Nanobody changes against an archaeal PC4 domain protein

The target is an archaeal transcriptional coactivator p15 (PC4) C-terminal domain-containing protein.

Target sequence: MEKDIGRITKNDRSDIVIRLDDFGGQRGLTIREFVTSERYTGFTKAGVRIPATDFPKFKEMINSISKDDIKPTQVAPQEPEESESDESELPDY

Starting nanobody, numbered sequentially along the chain: QVQLVESGGGLVQAGGSLRLSCAASGRTLSDYVIGWFRQAPGKEREIVGAIAFDDGFAYYADSVRGRVTISRDYAQNTVYLQMNSLKPEDTAVYYCAALDDDEGIISLRPENYGYWGQGTQVTVSS

Here is the predicted structure of the unmutated complex.
Amino acid sequence: MEKDIGRITKNDRSDIVIRLDDFGGQRGLTIREFVTSERYTGFTKAGVRIPATDFPKFKEMINSISKDDIKPTQVAPQEPEESESDESELPDY
Amino acid sequence: QVQLVESGGGLVQAGGSLRLSCAASGRTLSDYVIGWFRQAPGKEREIVGAIAFDDGFAYYADSVRGRVTISRDYAQNTVYLQMNSLKPEDTAVYYCAALDDDEGIISLRPENYGYWGQGTQVTVSS
């Protein structure tokens, strides 16, 4: 029923968690933080839900992101000459 | 000042189903996280699941995942715990509890919950 897809570490107190679950009889994907601190252990109330009926469009949108548009921020610019590593750093979907 | 009353407990055979209710009075539940906890003889109180009442996101413990569903009824100010495929290991006193939603966390820790019902006994026979 519920299926944990994966986690992205946000910091030493929080993960971004992607899950599949059913809510009100409808399957969906959720993206939500899970916090582990001295006081609290649990999911944040805030988050997003993509219903299963919208998931194909959501996946299409994610897959359309160019690797050039979403490169990690660099502290200091390097020489602007073409480098295969910069251009191919992120996979193209 | 929310007051919580559980109902729906009882004796049920293994493989059966049971629906518990947690009716609230004094305040609407819309500003609370509602947790279901259980305590079996000789064990510590453990979470079964929790729901943010206003948006309906629910968490379920691994021990019951796939067998329980938490739902809510705004008009009746009530949260339900539907339990299916019950096992003798599910025998426990079941509690509902409310946590003020100040931090926006659906907490798994009983000590974070400030309001508790009296509990309802669920006994699963084989």

All structures and changes in binding described here are computed, not measured.

Round 1. Problem: Binder Ile106, in CDR3, lies against target Lys45 and forms a backbone hydrogen bond with target Phe43. What does glutamine in place of Ile106 do? Solution: It is predicted to weaken binding greatly, and no reliable pose emerges. Isoleucine probably suits the hydrocarbon stem of Lys45 and the extended backbone better than a flexible, polar side chain does. The starting design remains the reference.

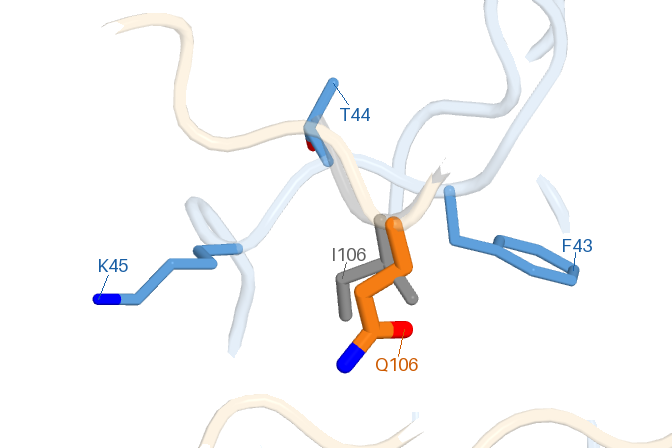
Glutamine in place of Ile106 near target Phe43, Thr44 and Lys45, with the old side chain gray, the new one orange and target residues blue. These views use one predicted model apiece and draw its polar contacts as dashes; the description keeps to bonds found in a majority of the models.

Round 2. Problem: In the binder's CDR2, Phe53 has no consistent contact, and Asp55 only grazes target Phe23, Arg32 and Lys45. How does the design fare with tryptophan in place of Phe53 and leucine in place of Asp55? Solution: The pair is favored by the calculation and becomes the reference. Binder Trp53 and Ile51 meet target Phe23, Leu55 rests on Lys45, and binder Phe57 and Ala58 engage target Arg19. Binder Ala52 and Asp54 let go of Lys45, costing a salt bridge. Added nonpolar contact may outweigh that loss, though this round cannot separate the changes.

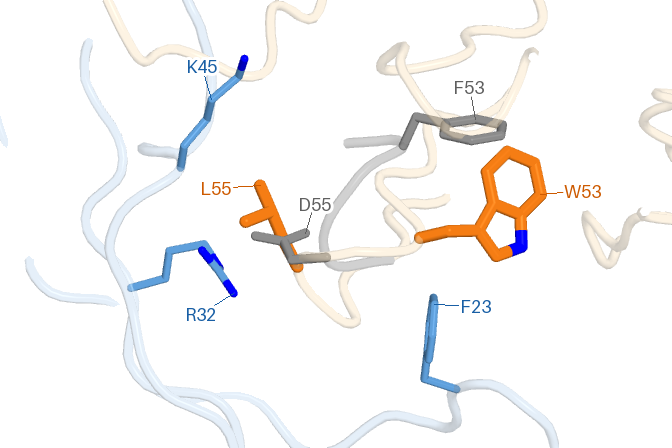
Tryptophan in place of Phe53 and leucine in place of Asp55, with target Phe23, Arg32 and Lys45.

Round 3. Problem: Binder Gly104, in CDR3, shares a backbone hydrogen bond with target Lys45. What follows from proline in place of Gly104? Solution: The variant is predicted to bind more tightly and is the new reference. Pro104 gives up that bond but sits against target Tyr40. Binder Glu103 now hydrogen bonds with Tyr40 and Lys45, while binder Asp102 loses a salt bridge to Lys45. Proline plausibly stiffens the loop while offering the aromatic ring a nonpolar surface.

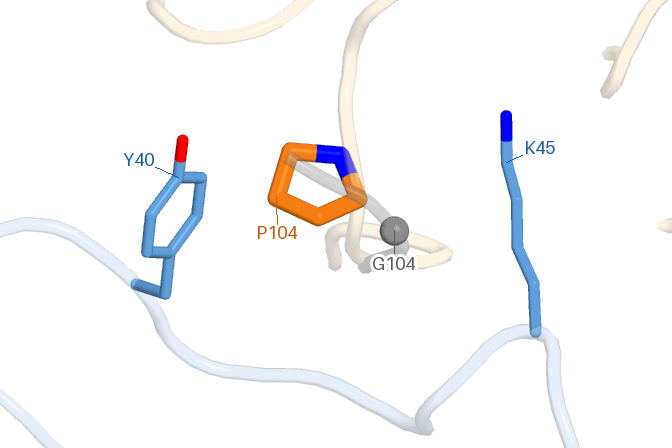
Proline in place of Gly104, with target Tyr40 and Lys45.

Round 4. Problem: Binder Ile105 touches target Val35, Tyr40, Gly42 and Thr44. What is the effect of valine in place of Ile105? Solution: Valine is superior by the score and joins the reference. It keeps only the Tyr40 and Gly42 contacts, but backbone hydrogen bonds appear from binder Asp101 and Pro104 to target Lys45, and from binder Gly56 to target Arg49. The shorter side chain may let the loops settle closer.

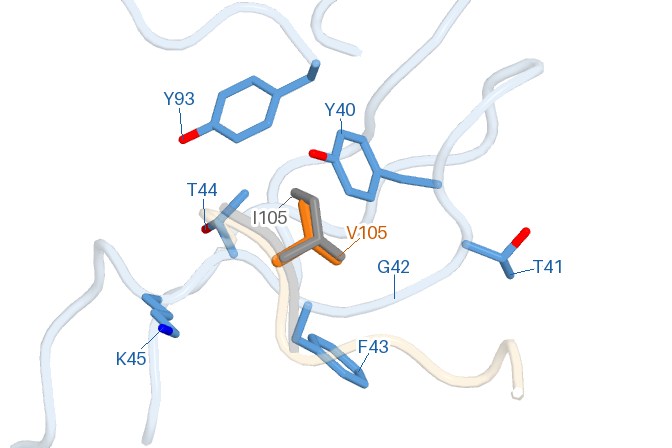
Valine in place of Ile105, with target Tyr40 through Lys45 and Tyr93.

Round 5. Problem: Binder Trp53 leans on target Phe23. What happens with isoleucine in place of Trp53? Solution: The calculation disfavors it, so tryptophan stays. Ile53 still reaches Phe23, but binder Ala58 no longer does. A flat aromatic ring may fit here better than a branched aliphatic group.

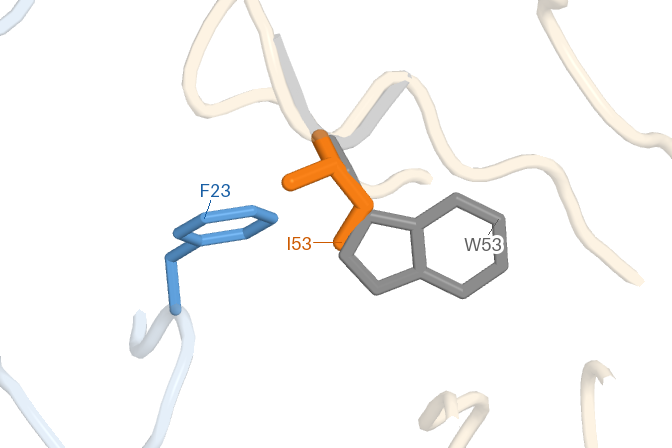
Isoleucine in place of Trp53, with target Phe23.

Round 6. Problem: Binder Asp101 has a backbone hydrogen bond to target Lys45, and binder Val105 contacts target Tyr40 and Gly42. What comes of glycine in place of Asp101 with isoleucine in place of Val105? Solution: This pair is inferior by the score, and neither change is kept. Gly101 hardly reaches Lys45. Ile105 adds target Tyr93, but the hydrogen bonds of binder Gly56 and Pro104 disappear. That echoes the preference for valine in round 4, although glycine may also contribute.

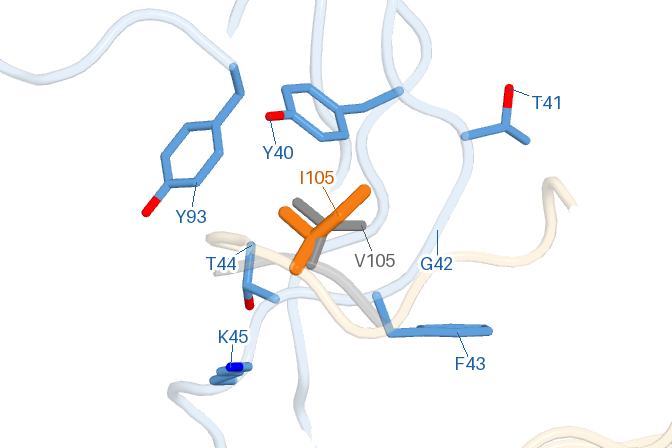
Isoleucine in place of Val105, with target Tyr40 through Lys45 and Tyr93.

Round 7. Problem: In CDR2, the backbone of binder Gly56 bonds to target Arg49, and binder Phe57 nestles among target Arg19, Arg32 and Phe43. How do glutamate in place of Gly56 and tyrosine in place of Phe57 compare? Solution: Binding is predicted to weaken, and the reference stands. Glu56 touches target Phe23 and Arg49 without forming a salt bridge, and Tyr57 retains only Phe43. Binder Ala58 loses its bond to Arg19, and binder Tyr59 leaves Phe43. Either enlarged side chain could be displacing the loop.

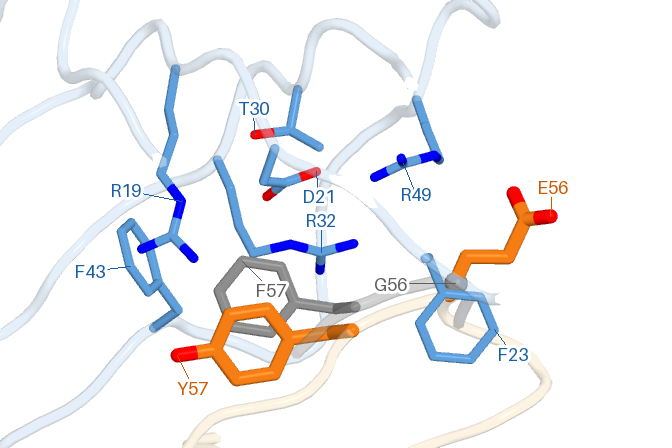
Glutamate in place of Gly56 and tyrosine in place of Phe57, with target residues including Arg19, Phe23, Arg32, Phe43 and Arg49.

Round 8. Problem: Binder Leu108, in CDR3, contacts target Phe34 and Thr41 and bonds to the Thr41 backbone. Binder Arg109 lies along target Tyr40 and hydrogen bonds to Thr41 and the backbone of Ser37 and Glu38. What about histidine in place of Leu108 and methionine in place of Arg109? Solution: The pair is strongly disfavored by the calculation and is dropped. His108 shifts toward target Glu38, Arg39 and Tyr40, leaving Phe34, while Met109 touches only Arg39. Methionine cannot reproduce arginine's hydrogen bonds, so both a polar anchor and a nonpolar one seem to be lost.

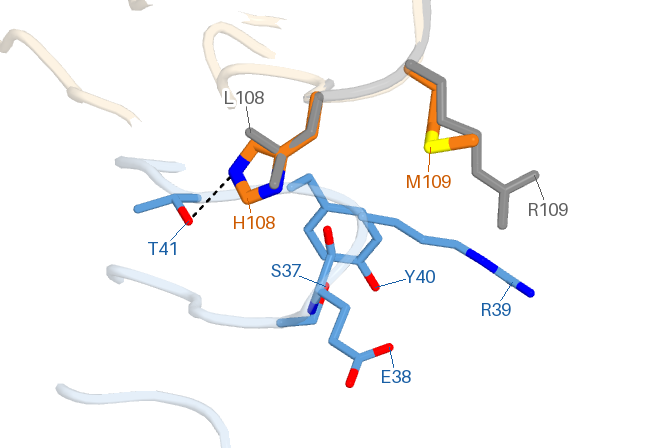
Histidine in place of Leu108 and methionine in place of Arg109, with target Ser37 through Thr41 and the old binder overlaid on the new pose.

Round 9. Problem: In the reference, binder Pro104 touches target Tyr40 and Tyr93 and has a backbone bond with Lys45. What does glycine in place of Pro104 do now? Solution: The variant is predicted to bind far more weakly, so proline remains. Gly104 keeps the backbone bond but loses both tyrosines, and the bonds of binder Gly56 and Asp101 vanish. As in round 3, proline's ring and rigidity appear to matter.

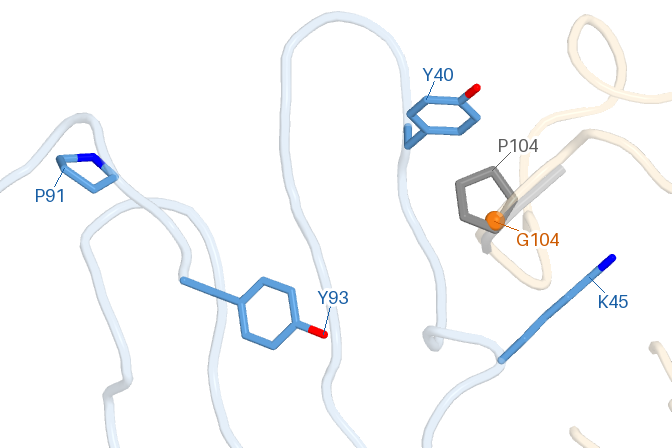
Glycine in place of Pro104, with target Tyr40, Lys45, Pro91 and Tyr93.

Round 10. Problem: Binder Trp53 contacts target Phe23. What results from phenylalanine in place of Trp53? Solution: The two are about level by the score, and the reference keeps tryptophan. Phe53 only brushes Phe23, so contact alone does not explain why it holds up when isoleucine does not. The result suggests that Leu55 supplies much of the gain in round 2.

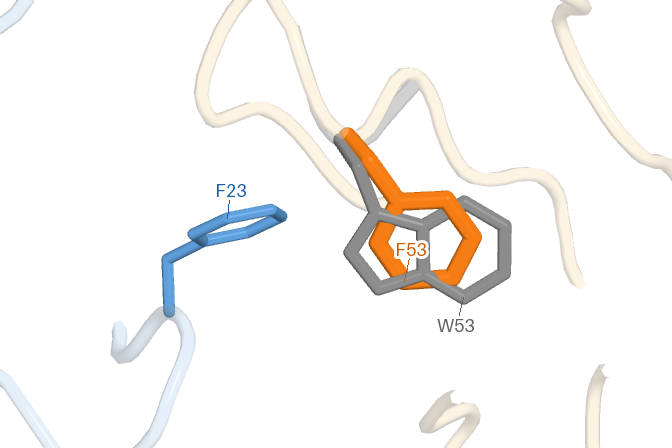
Phenylalanine in place of Trp53, with target Phe23.

Round 11. Problem: Binder Tyr59, in CDR2, rests on target Phe43, and binder Val105 on target Tyr40 and Gly42. How do leucine in place of Tyr59 and arginine in place of Val105 fare? Solution: They are far inferior by the score, give no dependable pose and are discarded. A long, charged arginine is probably ill suited to a site that prefers valine to isoleucine, but the lost aromatic ring at 59 could also be responsible.

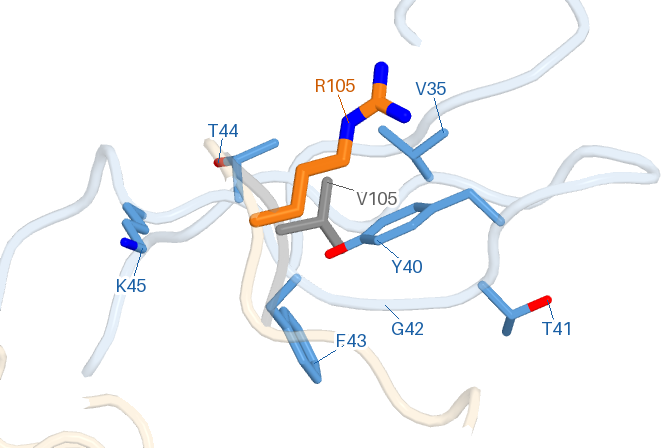
Arginine in place of Val105, with target Val35 and Tyr40 through Lys45.

Round 12. Problem: Binder Arg109 hydrogen bonds to target Ser37, Glu38 and Thr41, and binder Asn112, also in CDR3, touches target Tyr40. What follows from glutamate in place of Arg109 and phenylalanine in place of Asn112? Solution: A large weakening of binding is predicted, leaving the reference unchanged. Phe112 meets target Arg39 and Tyr40, but Glu109 holds no lasting contact, and several CDR2 contacts go. Glutamate cannot donate hydrogen bonds to backbone carbonyls, which may explain some of the loss.

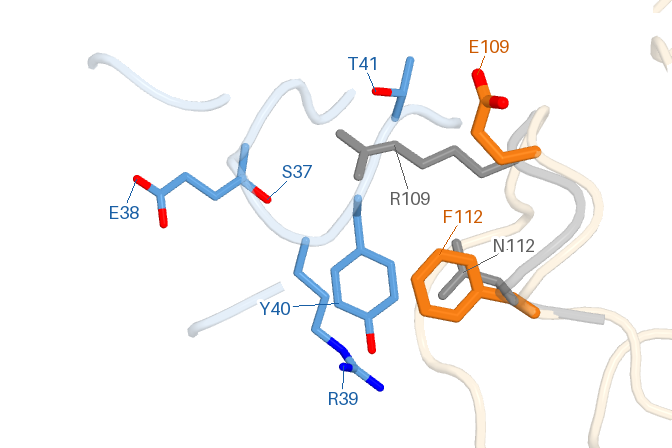
Glutamate in place of Arg109 and phenylalanine in place of Asn112, with target Ser37 through Thr41.

Round 13. Problem: Binder Arg109 spans the target from Ser37 to Thr41. What does glutamine in place of Arg109 do alone? Solution: It is disfavored by the calculation, and arginine stays. Gln109 contacts and bonds to Thr41 only, and binder Glu103 loses a salt bridge with target Arg39. Arginine's reach and multiple hydrogen bond donors seem necessary to hold this target loop.

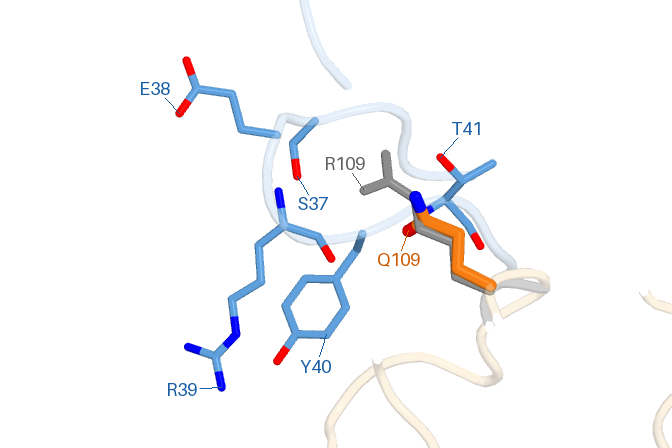
Glutamine in place of Arg109, with target Ser37 through Thr41.

Round 14. Problem: Binder Ser107 skims target Thr41, and binder Leu108 sits against target Phe34 and Thr41. What happens with phenylalanine in place of Ser107 and asparagine in place of Leu108? Solution: Much weaker binding is predicted, with no trustworthy pose, and the pair is set aside. Bulk at 107 or polarity at 108 could disturb the backbone pairing with the target, but their shares are unknown.

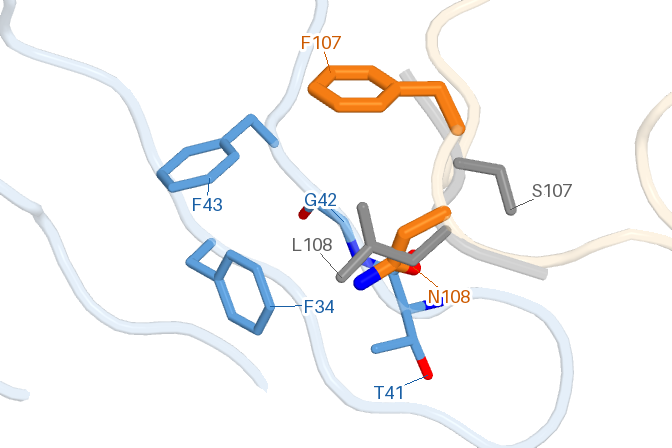
Phenylalanine in place of Ser107 and asparagine in place of Leu108, overlaid on the reference pose, with target Phe34 and Thr41 through Phe43.

Round 15. Problem: Binder Leu108 covers target Phe34 and Thr41. How does arginine in place of Leu108 compare? Solution: Arginine is inferior by the score, so the reference holds. Arg108 keeps both contacts and the backbone bond, but binder Arg109 no longer lies against Thr41, and binder Gly56 loses its bond to target Arg49. The contacts explain this only partly, and a charge beside Phe34 may be costly.

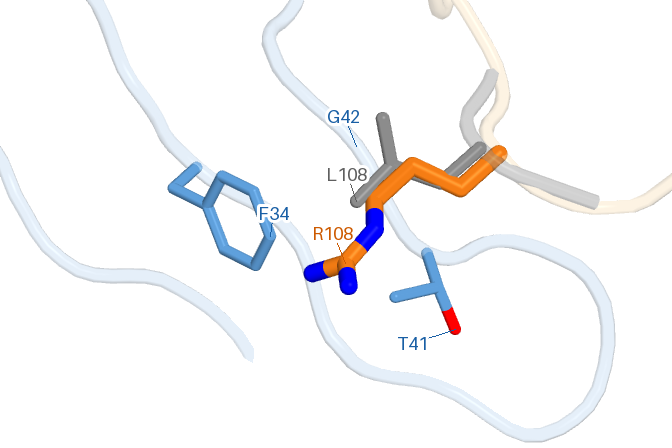
Arginine in place of Leu108, with target Phe34, Thr41 and Gly42.

Round 16. Problem: Binder Leu108 meets target Phe34 and Thr41 and also bonds to the Thr41 backbone. What is the effect of glycine in place of Leu108? Solution: The variant is predicted to bind more weakly, and leucine is retained. Gly108 preserves the backbone bond but loses the packing, and new contacts elsewhere evidently do not compensate. With round 15, this points to a need for a nonpolar side chain here.

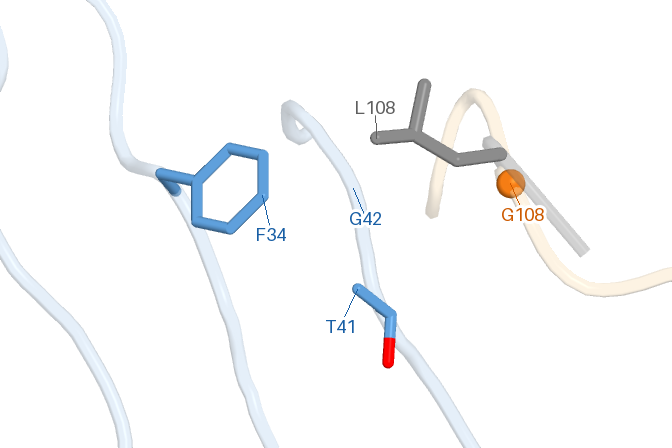
Glycine in place of Leu108, with target Phe34, Thr41 and Gly42.

The best design overall comes from round 4 and carries Trp53, Leu55, Pro104 and Val105. It is far superior to the start by the score, and its predicted interface is moderately confident.

Final sequence: QVQLVESGGGLVQAGGSLRLSCAASGRTLSDYVIGWFRQAPGKEREIVGAIAWDLGFAYYADSVRGRVTISRDYAQNTVYLQMNSLKPEDTAVYYCAALDDDEPVISLRPENYGYWGQGTQVTVSS

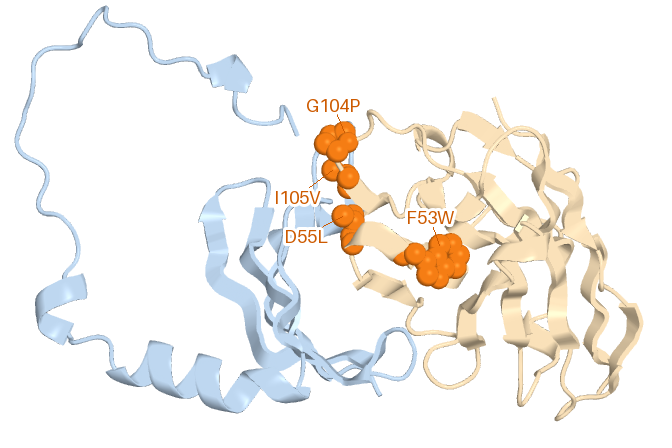
The final complex, with the target pale blue, the binder pale orange and side chains that differ from the start as orange spheres.

For this target, the predictions favor a CDR3 that pairs with the backbone of target Thr41, Phe43 and Lys45. Its preferred side chains are rigid proline at 104 against the target's tyrosines, compact valine at 105 over target Gly42, and nonpolar isoleucine at 106 and leucine at 108 against target Lys45 and Phe34. Arginine at 109 anchors the target loop around Ser37 and Glu38.

In CDR2, they favor an aromatic residue at 53 near target Phe23 and probably leucine at 55 beside target Lys45. Binder Gly56, Phe57 and Tyr59 seem worth keeping, though they are tested only in paired changes. The predictions argue against glutamine at 106, extra bulk at 105, glycine at 104, replacing the leucine at 108 with a charged residue or glycine, and giving up the arginine at 109.